The target was a cytochrome c domain-containing protein from Alphaproteobacteria.

Target sequence: MTRSIIAALLFAHAAPACDARAESADASKGSYAPGLADIMIMTQVRHAKLWLAGDVGNWDLADYEIDELKEGLEDVVKYFPKYKDVPVGQMIEGTIMTPIGEVEGAIKARDRARFVAAYNNLTAACNTCHQSANRPFIVIQRPTGSAFPNQSFAPKRP

Starting binder sequence: DEDDIIDNPEAFEKFLKRLKNSPKMSDAEKKAALRQIFYFLKNGYDRDTIRKLFRAFLKKIKD

The predicted pose of the binder on its target:
């Protein structure tokens, strides 16, 4: 008669305390790590949108796109210093960061002619890096049109 | 020969002149290539890395 009451009270405190720890911390760590090629796909998108914005003087959007492009390449330098024995991190630092700064400078100046020259230098640097990494078949060029029918690149007035 | 370019200052100067004068590269591409080459040389990267770099550019400027 006295044993059943104590067992019932103990069940009330069997809350699954481990659920909060297991659910909050480890599910996202190491479950997905994009490869270099995945980062370069995003970089290609940013390179295209950068032109589409800067060509029409949408300097706010151009600034956003160059910042995102730079961040992606900085992630390559940080997390993928080598790719199949190619020192891609050092190639990015030695080849790409100077042209990125030139584009940033042109955007800050809101100077379209300077932007066009800096964008051409950035594009050449992308292809130089692909050449030295023995990937000469990956040729980046200025977009000939927008592949983003769902985005306007026109500058907006506040 | 990539090893000759690495070991022989005369061969290196000849390689730089070929690259600078190549019709296969734009002026912007030549600037990027020279920036990359000198970055790697200044930072003391290993011989295998430098050899691969020179081989890639020799392929580009080869007729």
């Amino acid at each position: 008669m006295t044993r059943s009451i104590i067992a019932a009270l103990l069940f009330a405190h069997a809350a699954p305390a481990c659920d909060a720890r297991a659910e909050s911390a480890d599910a996202s760590k190491g479950s997905y790590a994009p490869g270099l090629a995945d980062i370069m796909i995003m970089t290609q998108v940013r390179h295209a949108k950068l032109w589409l914005a800067g060509d029409v003087g949408n300097w706010d959007l151009a600034d956003y796109e160059i910042d995102e492009l730079k961040e992606g390449l900085e992630d390559v330098v940080k997390y993928f210093p080598k790719y199949k024995d190619v020192p891609v991190g050092q190639m990015i630092e030695g080849t790409i960061m100077t042209p990125i700064g030139e584009v940033e400078g042109a955007i800050k100046a809101r100077d379209r002619a300077r932007f066009v020259a800096a964008y051409n230098n950035l594009t050449a640097a992308c292809n130089t890096c692909h050449q030295s990494a023995n990937r000469p078949f990956i040729v980046i060029q200025r977009p000939t049109g927008s592949a983003f029918p769902n985005q306007s690149f026109a500058p907006k007035r506040p | 020969d990539e090893d000759d370019i690495i070991d022989n200052p005369e061969a290196f100067e000849k390689f730089l002149k070929r690259l600078k004068n190549s019709p296969k590269m734009s002026d912007a591409e030549k600037k990027a290539a020279l920036r990359q080459i000198f970055y790697f040389l200044k930072n003391g990267y290993d011989r295998d890395t430098i050899r691969k770099l020179f081989r890639a550019f020799l392929k580009k400027i080869k007729d």

All structures and binding changes described here were predicted by computation, not observed in experiments.

When Tyr39→Arg was applied to the binder, predicted binding fell sharply. In the parent sequence, Tyr39 on helix 3 lay against the target's Gln90 and Gly94 and hydrogen-bonded to its Glu93. Arginine could in principle pair with that glutamate, but the candidate could not be placed reliably on the target. A flat ring probably suited the surface exposed by the glycine better than a flexible, charged chain.

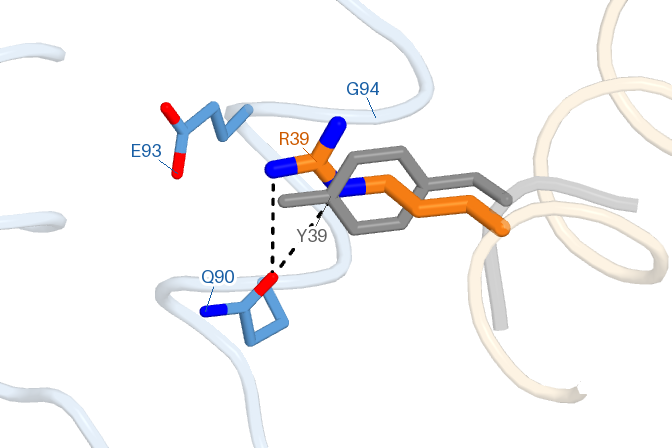
Tyr39→Arg beside target Gln90, Glu93 and Gly94, with the old side chain in gray, the new one in orange and target residues in blue. Dashes in these pictures mark polar contacts in a single prediction; the description keeps to bonds found in a majority of the models.

With Phe38→Lys, modelled binding suffered. Neither side chain at this helix 3 position made lasting contact with the target, yet the binder's Phe57 lost its contact with target Gln131. The phenylalanine may have supported the binder's own fold in a way that lysine could not.

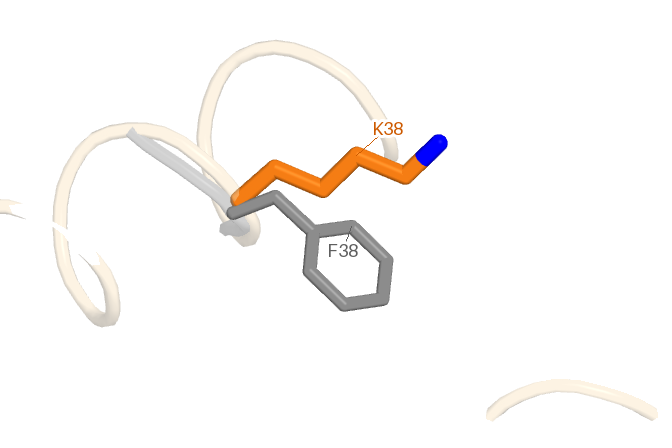
Phe38→Lys, with no target residue near enough to draw.

Ala33→Tyr was a large predicted setback. The alanine, on helix 3, only grazed target Thr128, and the tyrosine candidate had no dependable docking arrangement. There was probably too little room for an aromatic ring.

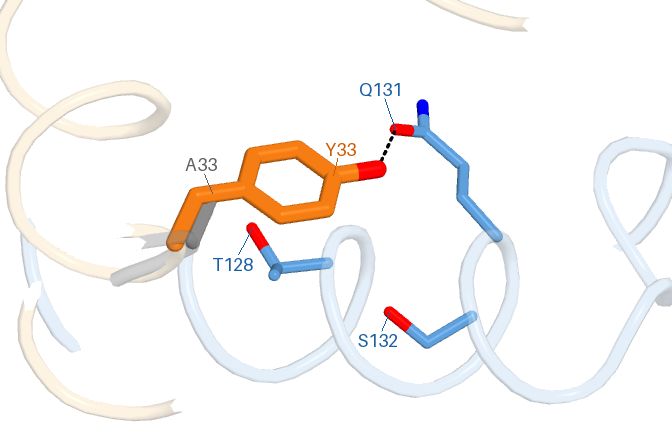
Ala33→Tyr with target Thr128, Gln131 and Ser132.

Applying Tyr39→Leu sent computed binding far down, again leaving the binder's position uncertain. Leucine kept hydrophobic character but had neither the ring that covered target Gln90 and Gly94 nor the hydroxyl to bond with Glu93. Together with the arginine result, this suggested a need for tyrosine's combination of a flat face and a polar tip.

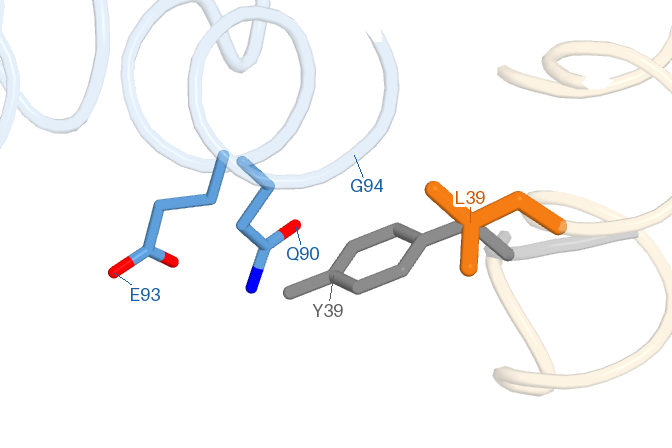
Tyr39→Leu with target Gln90, Glu93 and Gly94.

In the case of Arg35→Leu, predicted binding weakened. From helix 3, the arginine had hydrogen-bonded to the backbone of target Thr95 and rested on Thr98 and Pro99, whereas leucine reached only Thr98. A new salt bridge between binder Lys31 and target Glu102 apparently did not make up for the lost reach and hydrogen bond.

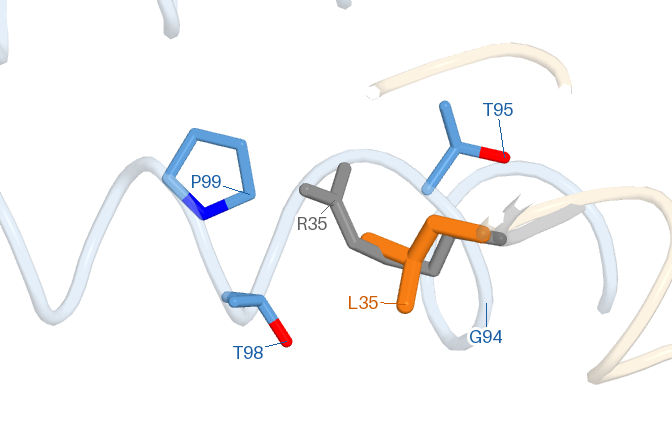
Arg35→Leu with target Gly94, Thr95, Thr98 and Pro99.

Phe40→Leu came out as a neutral change in the model. The helix 3 phenylalanine had covered target Pro87, Gln90 and Met91. Leucine kept only Gln90, but the binder's Gln36 now touched Met91, perhaps offsetting the loss. A smaller hydrophobic residue seemed tolerable but offered no gain, so the parent sequence kept Phe40.

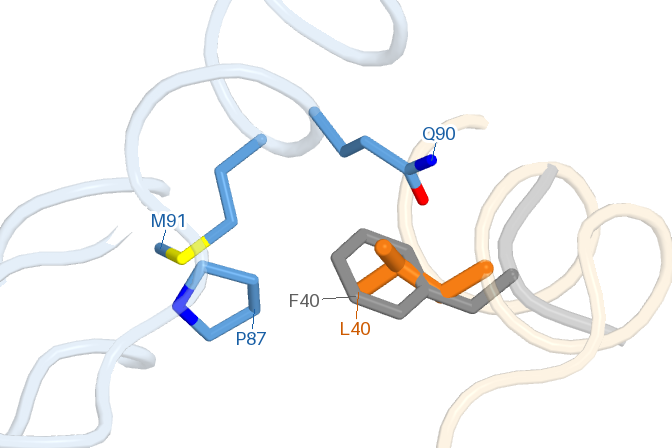
Phe40→Leu with target Pro87, Gln90 and Met91.

Once Gln36→Glu was introduced, expected binding dropped steeply. This helix 3 glutamine had sat against target Thr95 and hydrogen-bonded to both Thr95 and Ser132, linking two target helices. The glutamate candidate found no convincing fit. Although nearly identical in shape, glutamate cannot donate a hydrogen bond, and its charge was probably costly to bury.

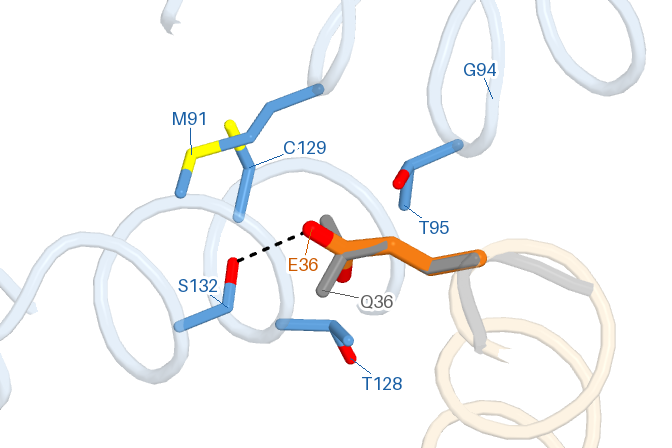
Gln36→Glu with target residues including Met91, Thr95, Thr128 and Ser132.

For Glu29→His, modelled binding suffered badly. The glutamate, early in helix 3, had leaned on target Ala124, and with histidine the complex could not be predicted with confidence. Ring shape or loss of charge might have mattered, but that modest contact did not explain so large an effect.

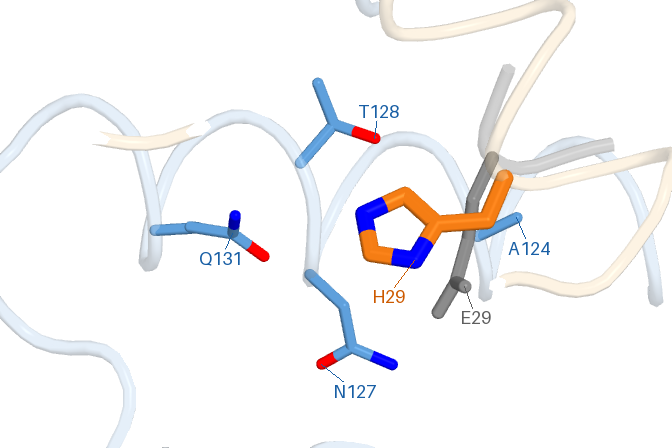
Glu29→His with target Ala124, Asn127, Thr128 and Gln131.

The prediction for Ala56→Leu was a major setback. On helix 4, the alanine had touched target Ser132 while its backbone hydrogen-bonded to Gln131. Leucine left no trustworthy bound structure, possibly because its bulky, nonpolar branches fitted poorly against the polar end of that target helix.

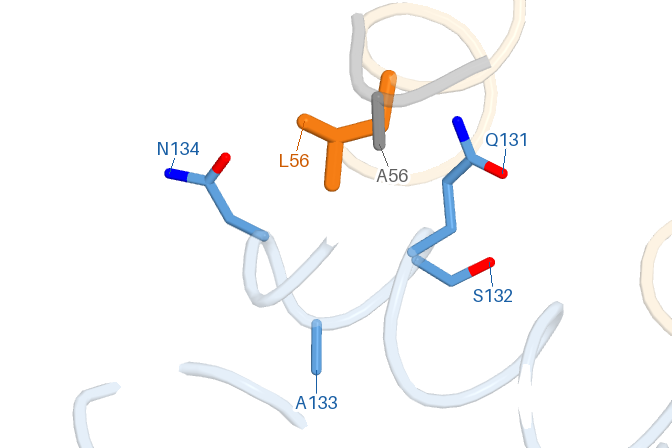
Ala56→Leu with target Gln131, Ser132, Ala133 and Asn134.

When Ala33→Gly was made, predicted binding went down. Glycine still brushed target Thr128, but the binder's Phe57 lost its contacts with target Gln131 and Ser132. Removing the methyl group may have loosened helix 3 or its seating against helix 4. With tyrosine also disfavored, the position appeared to need a small, helix-forming side chain.

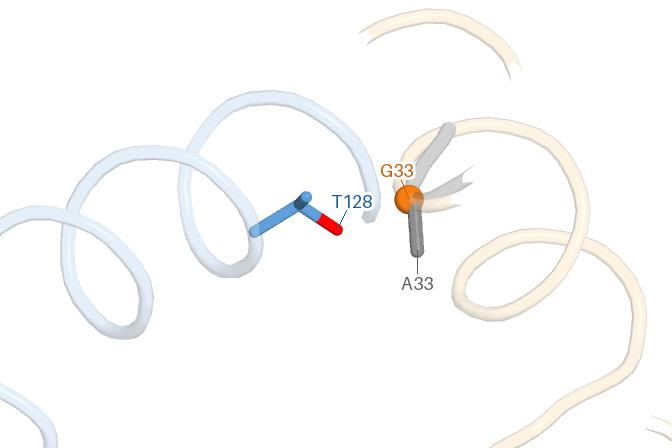
Ala33→Gly with target Thr128.

As for Phe40→Trp, computed binding declined severely. Where phenylalanine had fitted against target Pro87, Gln90 and Met91, tryptophan gave no settled placement of the binder. Since leucine had been tolerated, the larger double ring probably exceeded the available space.

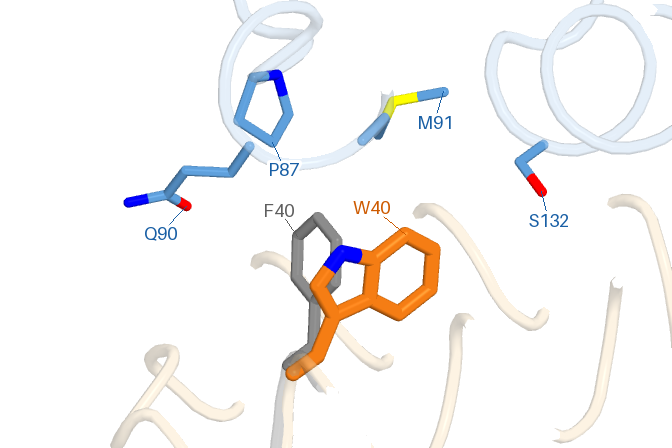
Phe40→Trp with target Pro87, Gln90, Met91 and Ser132.

Ala56→Asn was a predicted improvement. Asparagine retained alanine's backbone hydrogen bond to target Gln131 and its contact with Ser132. It also hydrogen-bonded to the Ser132 backbone and reached Asn134 in the adjoining loop. Its size is close to leucine's, so the difference probably lay in the amide, which could satisfy a backbone group exposed at the helix end. This candidate became the parent sequence.

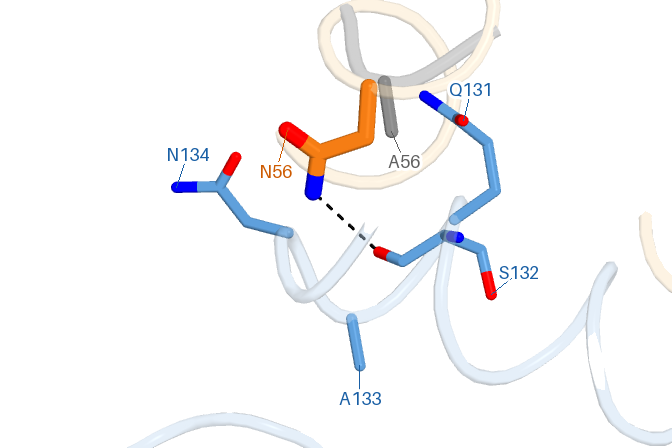
Ala56→Asn with target Gln131, Ser132, Ala133 and Asn134.

With Glu29→Gln applied to the new parent sequence, modelled binding fell heavily. Glu29 had touched target Ala124 and now also made a backbone hydrogen bond to Thr128. Glutamine should have been capable of both, yet the candidate had no reliable docked position. Both histidine and glutamine removed the negative charge, suggesting that it mattered, although no salt bridge with the target accounted for this.

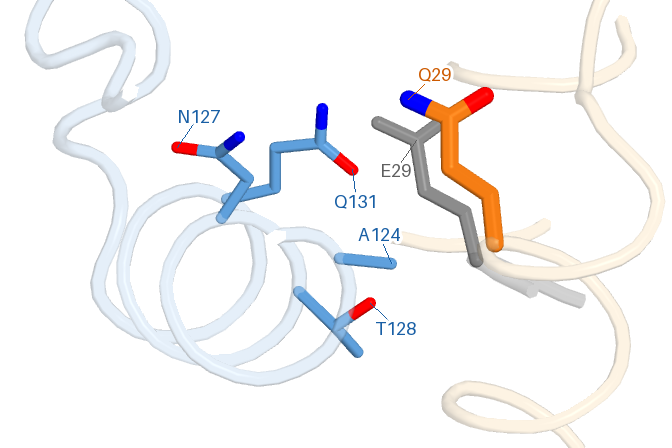
Glu29→Gln with target Ala124, Asn127, Thr128 and Gln131.

On Asp46→Trp, the prediction was for weaker binding. Neither residue engaged the target consistently from this loop before helix 4, and binder Leu53 even gained a contact with target Ser132. The contacts did not explain the decline, though aspartates often stabilize the start of a helix, a role tryptophan would fill poorly.

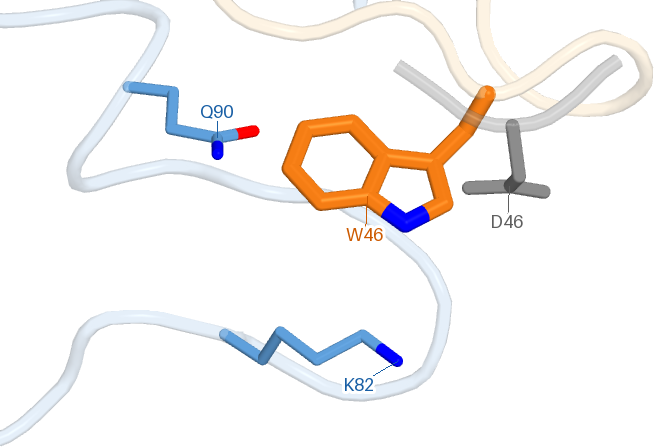
Asp46→Trp with target Lys82 and Gln90.

Asn56→Pro amounted to a large computed setback. Proline merely touched target Gln131, giving up asparagine's hydrogen bonds and its contacts with Ser132 and Asn134. Farther away, binder Glu29 let go of target Ala124 and Thr128, and binder Arg35 lost its bond to target Thr95. Binder Gln36 and Leu53 picked up target Thr128 and Met91, respectively, suggesting that proline had distorted helix 4 and shifted the whole interface.

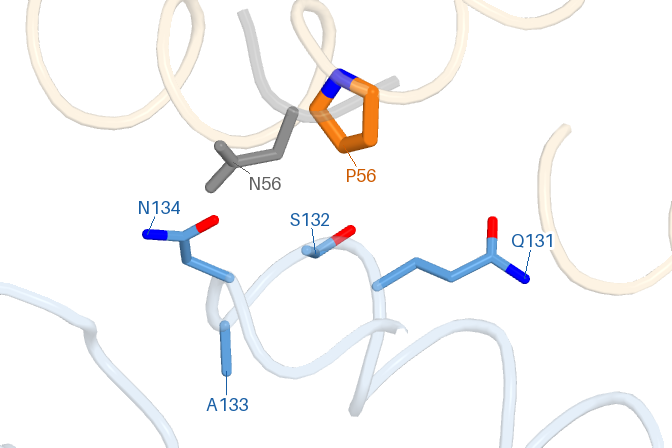
Asn56→Pro with target Gln131, Ser132, Ala133 and Asn134.

When Thr49→Asp was introduced, predicted binding rose. The threonine, early in helix 4, had rested on target Pro87. Aspartate kept that contact and added a salt bridge to Lys82 in the same target loop, the likeliest source of the gain. Binder Tyr45 lost its contact with target Gln90, but the backbone of binder Gly44 hydrogen-bonded to it instead. Binder Lys52 also bonded to the backbone of target Asp85, and binder Gln36 reached target Met91. The edit joined Asn56 in the parent sequence.

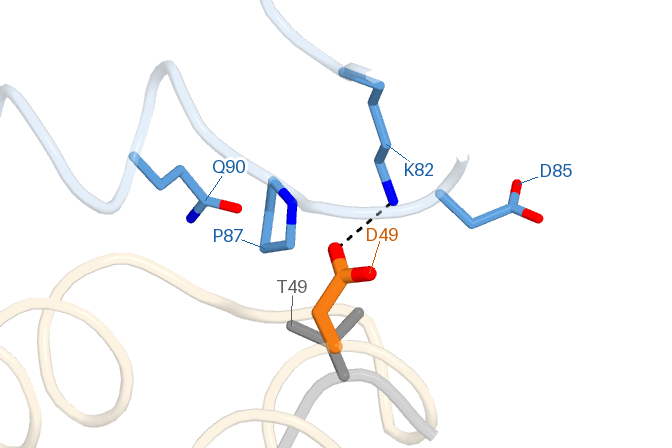
Thr49→Asp with target Lys82, Asp85, Pro87 and Gln90.

With Met25→Phe, expected binding deteriorated greatly. Neither residue held a contact with the target from this loop before helix 3. Nevertheless, binder Glu29 lost target Ala124 and Thr128, and binder Arg35 lost its bond to target Thr95. New interactions of binder Tyr45 with target Gln90, and of binder Asn56 with the target's Gln131 backbone, did not compensate. The rigid ring may have disturbed the binder's internal packing and displaced the start of helix 3.

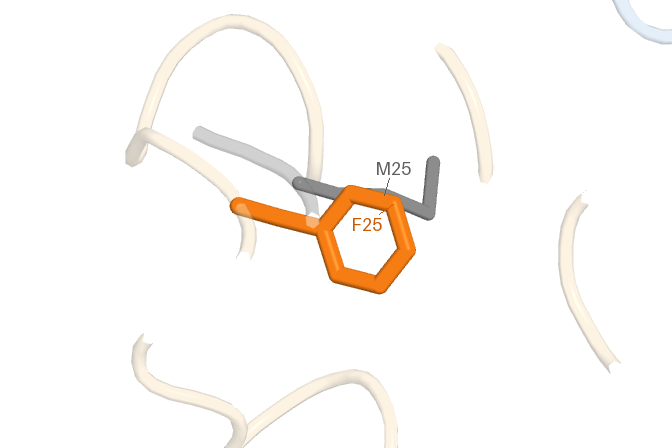
Met25→Phe, with no target residue near enough to draw.

The best design carried Thr49→Asp/Ala56→Asn. It was predicted to bind far better than the starting sequence, with a confidently modelled interface.

Final binder sequence: DEDDIIDNPEAFEKFLKRLKNSPKMSDAEKKAALRQIFYFLKNGYDRDDIRKLFRNFLKKIKD

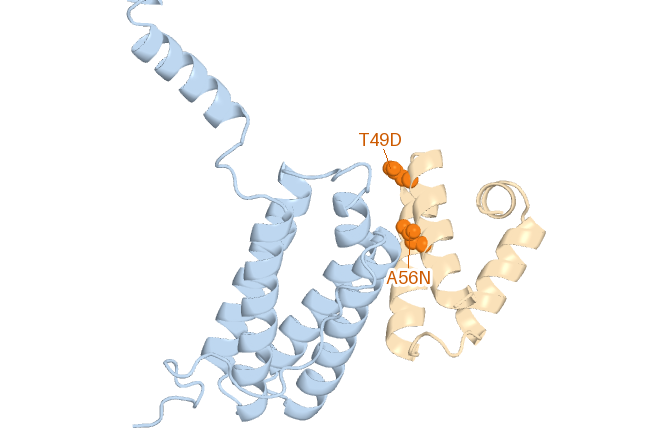
The whole final complex, with the target in pale blue, the binder in pale orange and the side chains that differ from the start as orange spheres.

Overall, the predictions favored keeping binder helix 3 largely as it began. That meant an acidic Glu29 by target Ala124 and Thr128, small alanines at 32 and 33, and a long hydrogen-bond donor, Arg35, reaching target Thr95 and Pro99. It also meant a neutral amide, Gln36, between target Thr95 and Ser132, the ring and hydroxyl of Tyr39 by target Gly94 and Glu93, and phenylalanine or leucine at binder position 40 by target Gln90.

The predicted gains came from short polar side chains on helix 4: Asp49 pairing with target Lys82, and Asn56 bonding to the target's Ser132 backbone, alongside binder Phe57 resting on target Thr128, Gln131 and Ser132. The predictions disfavored large rings at binder position 33, tryptophan at 40, leucine at 56, adding charge at 36 or removing it at 29, and glycine or proline at the helical sites tested. They also favored leaving binder Met25, Phe38 and Asp46 in place, even though none of them made lasting contact with the target.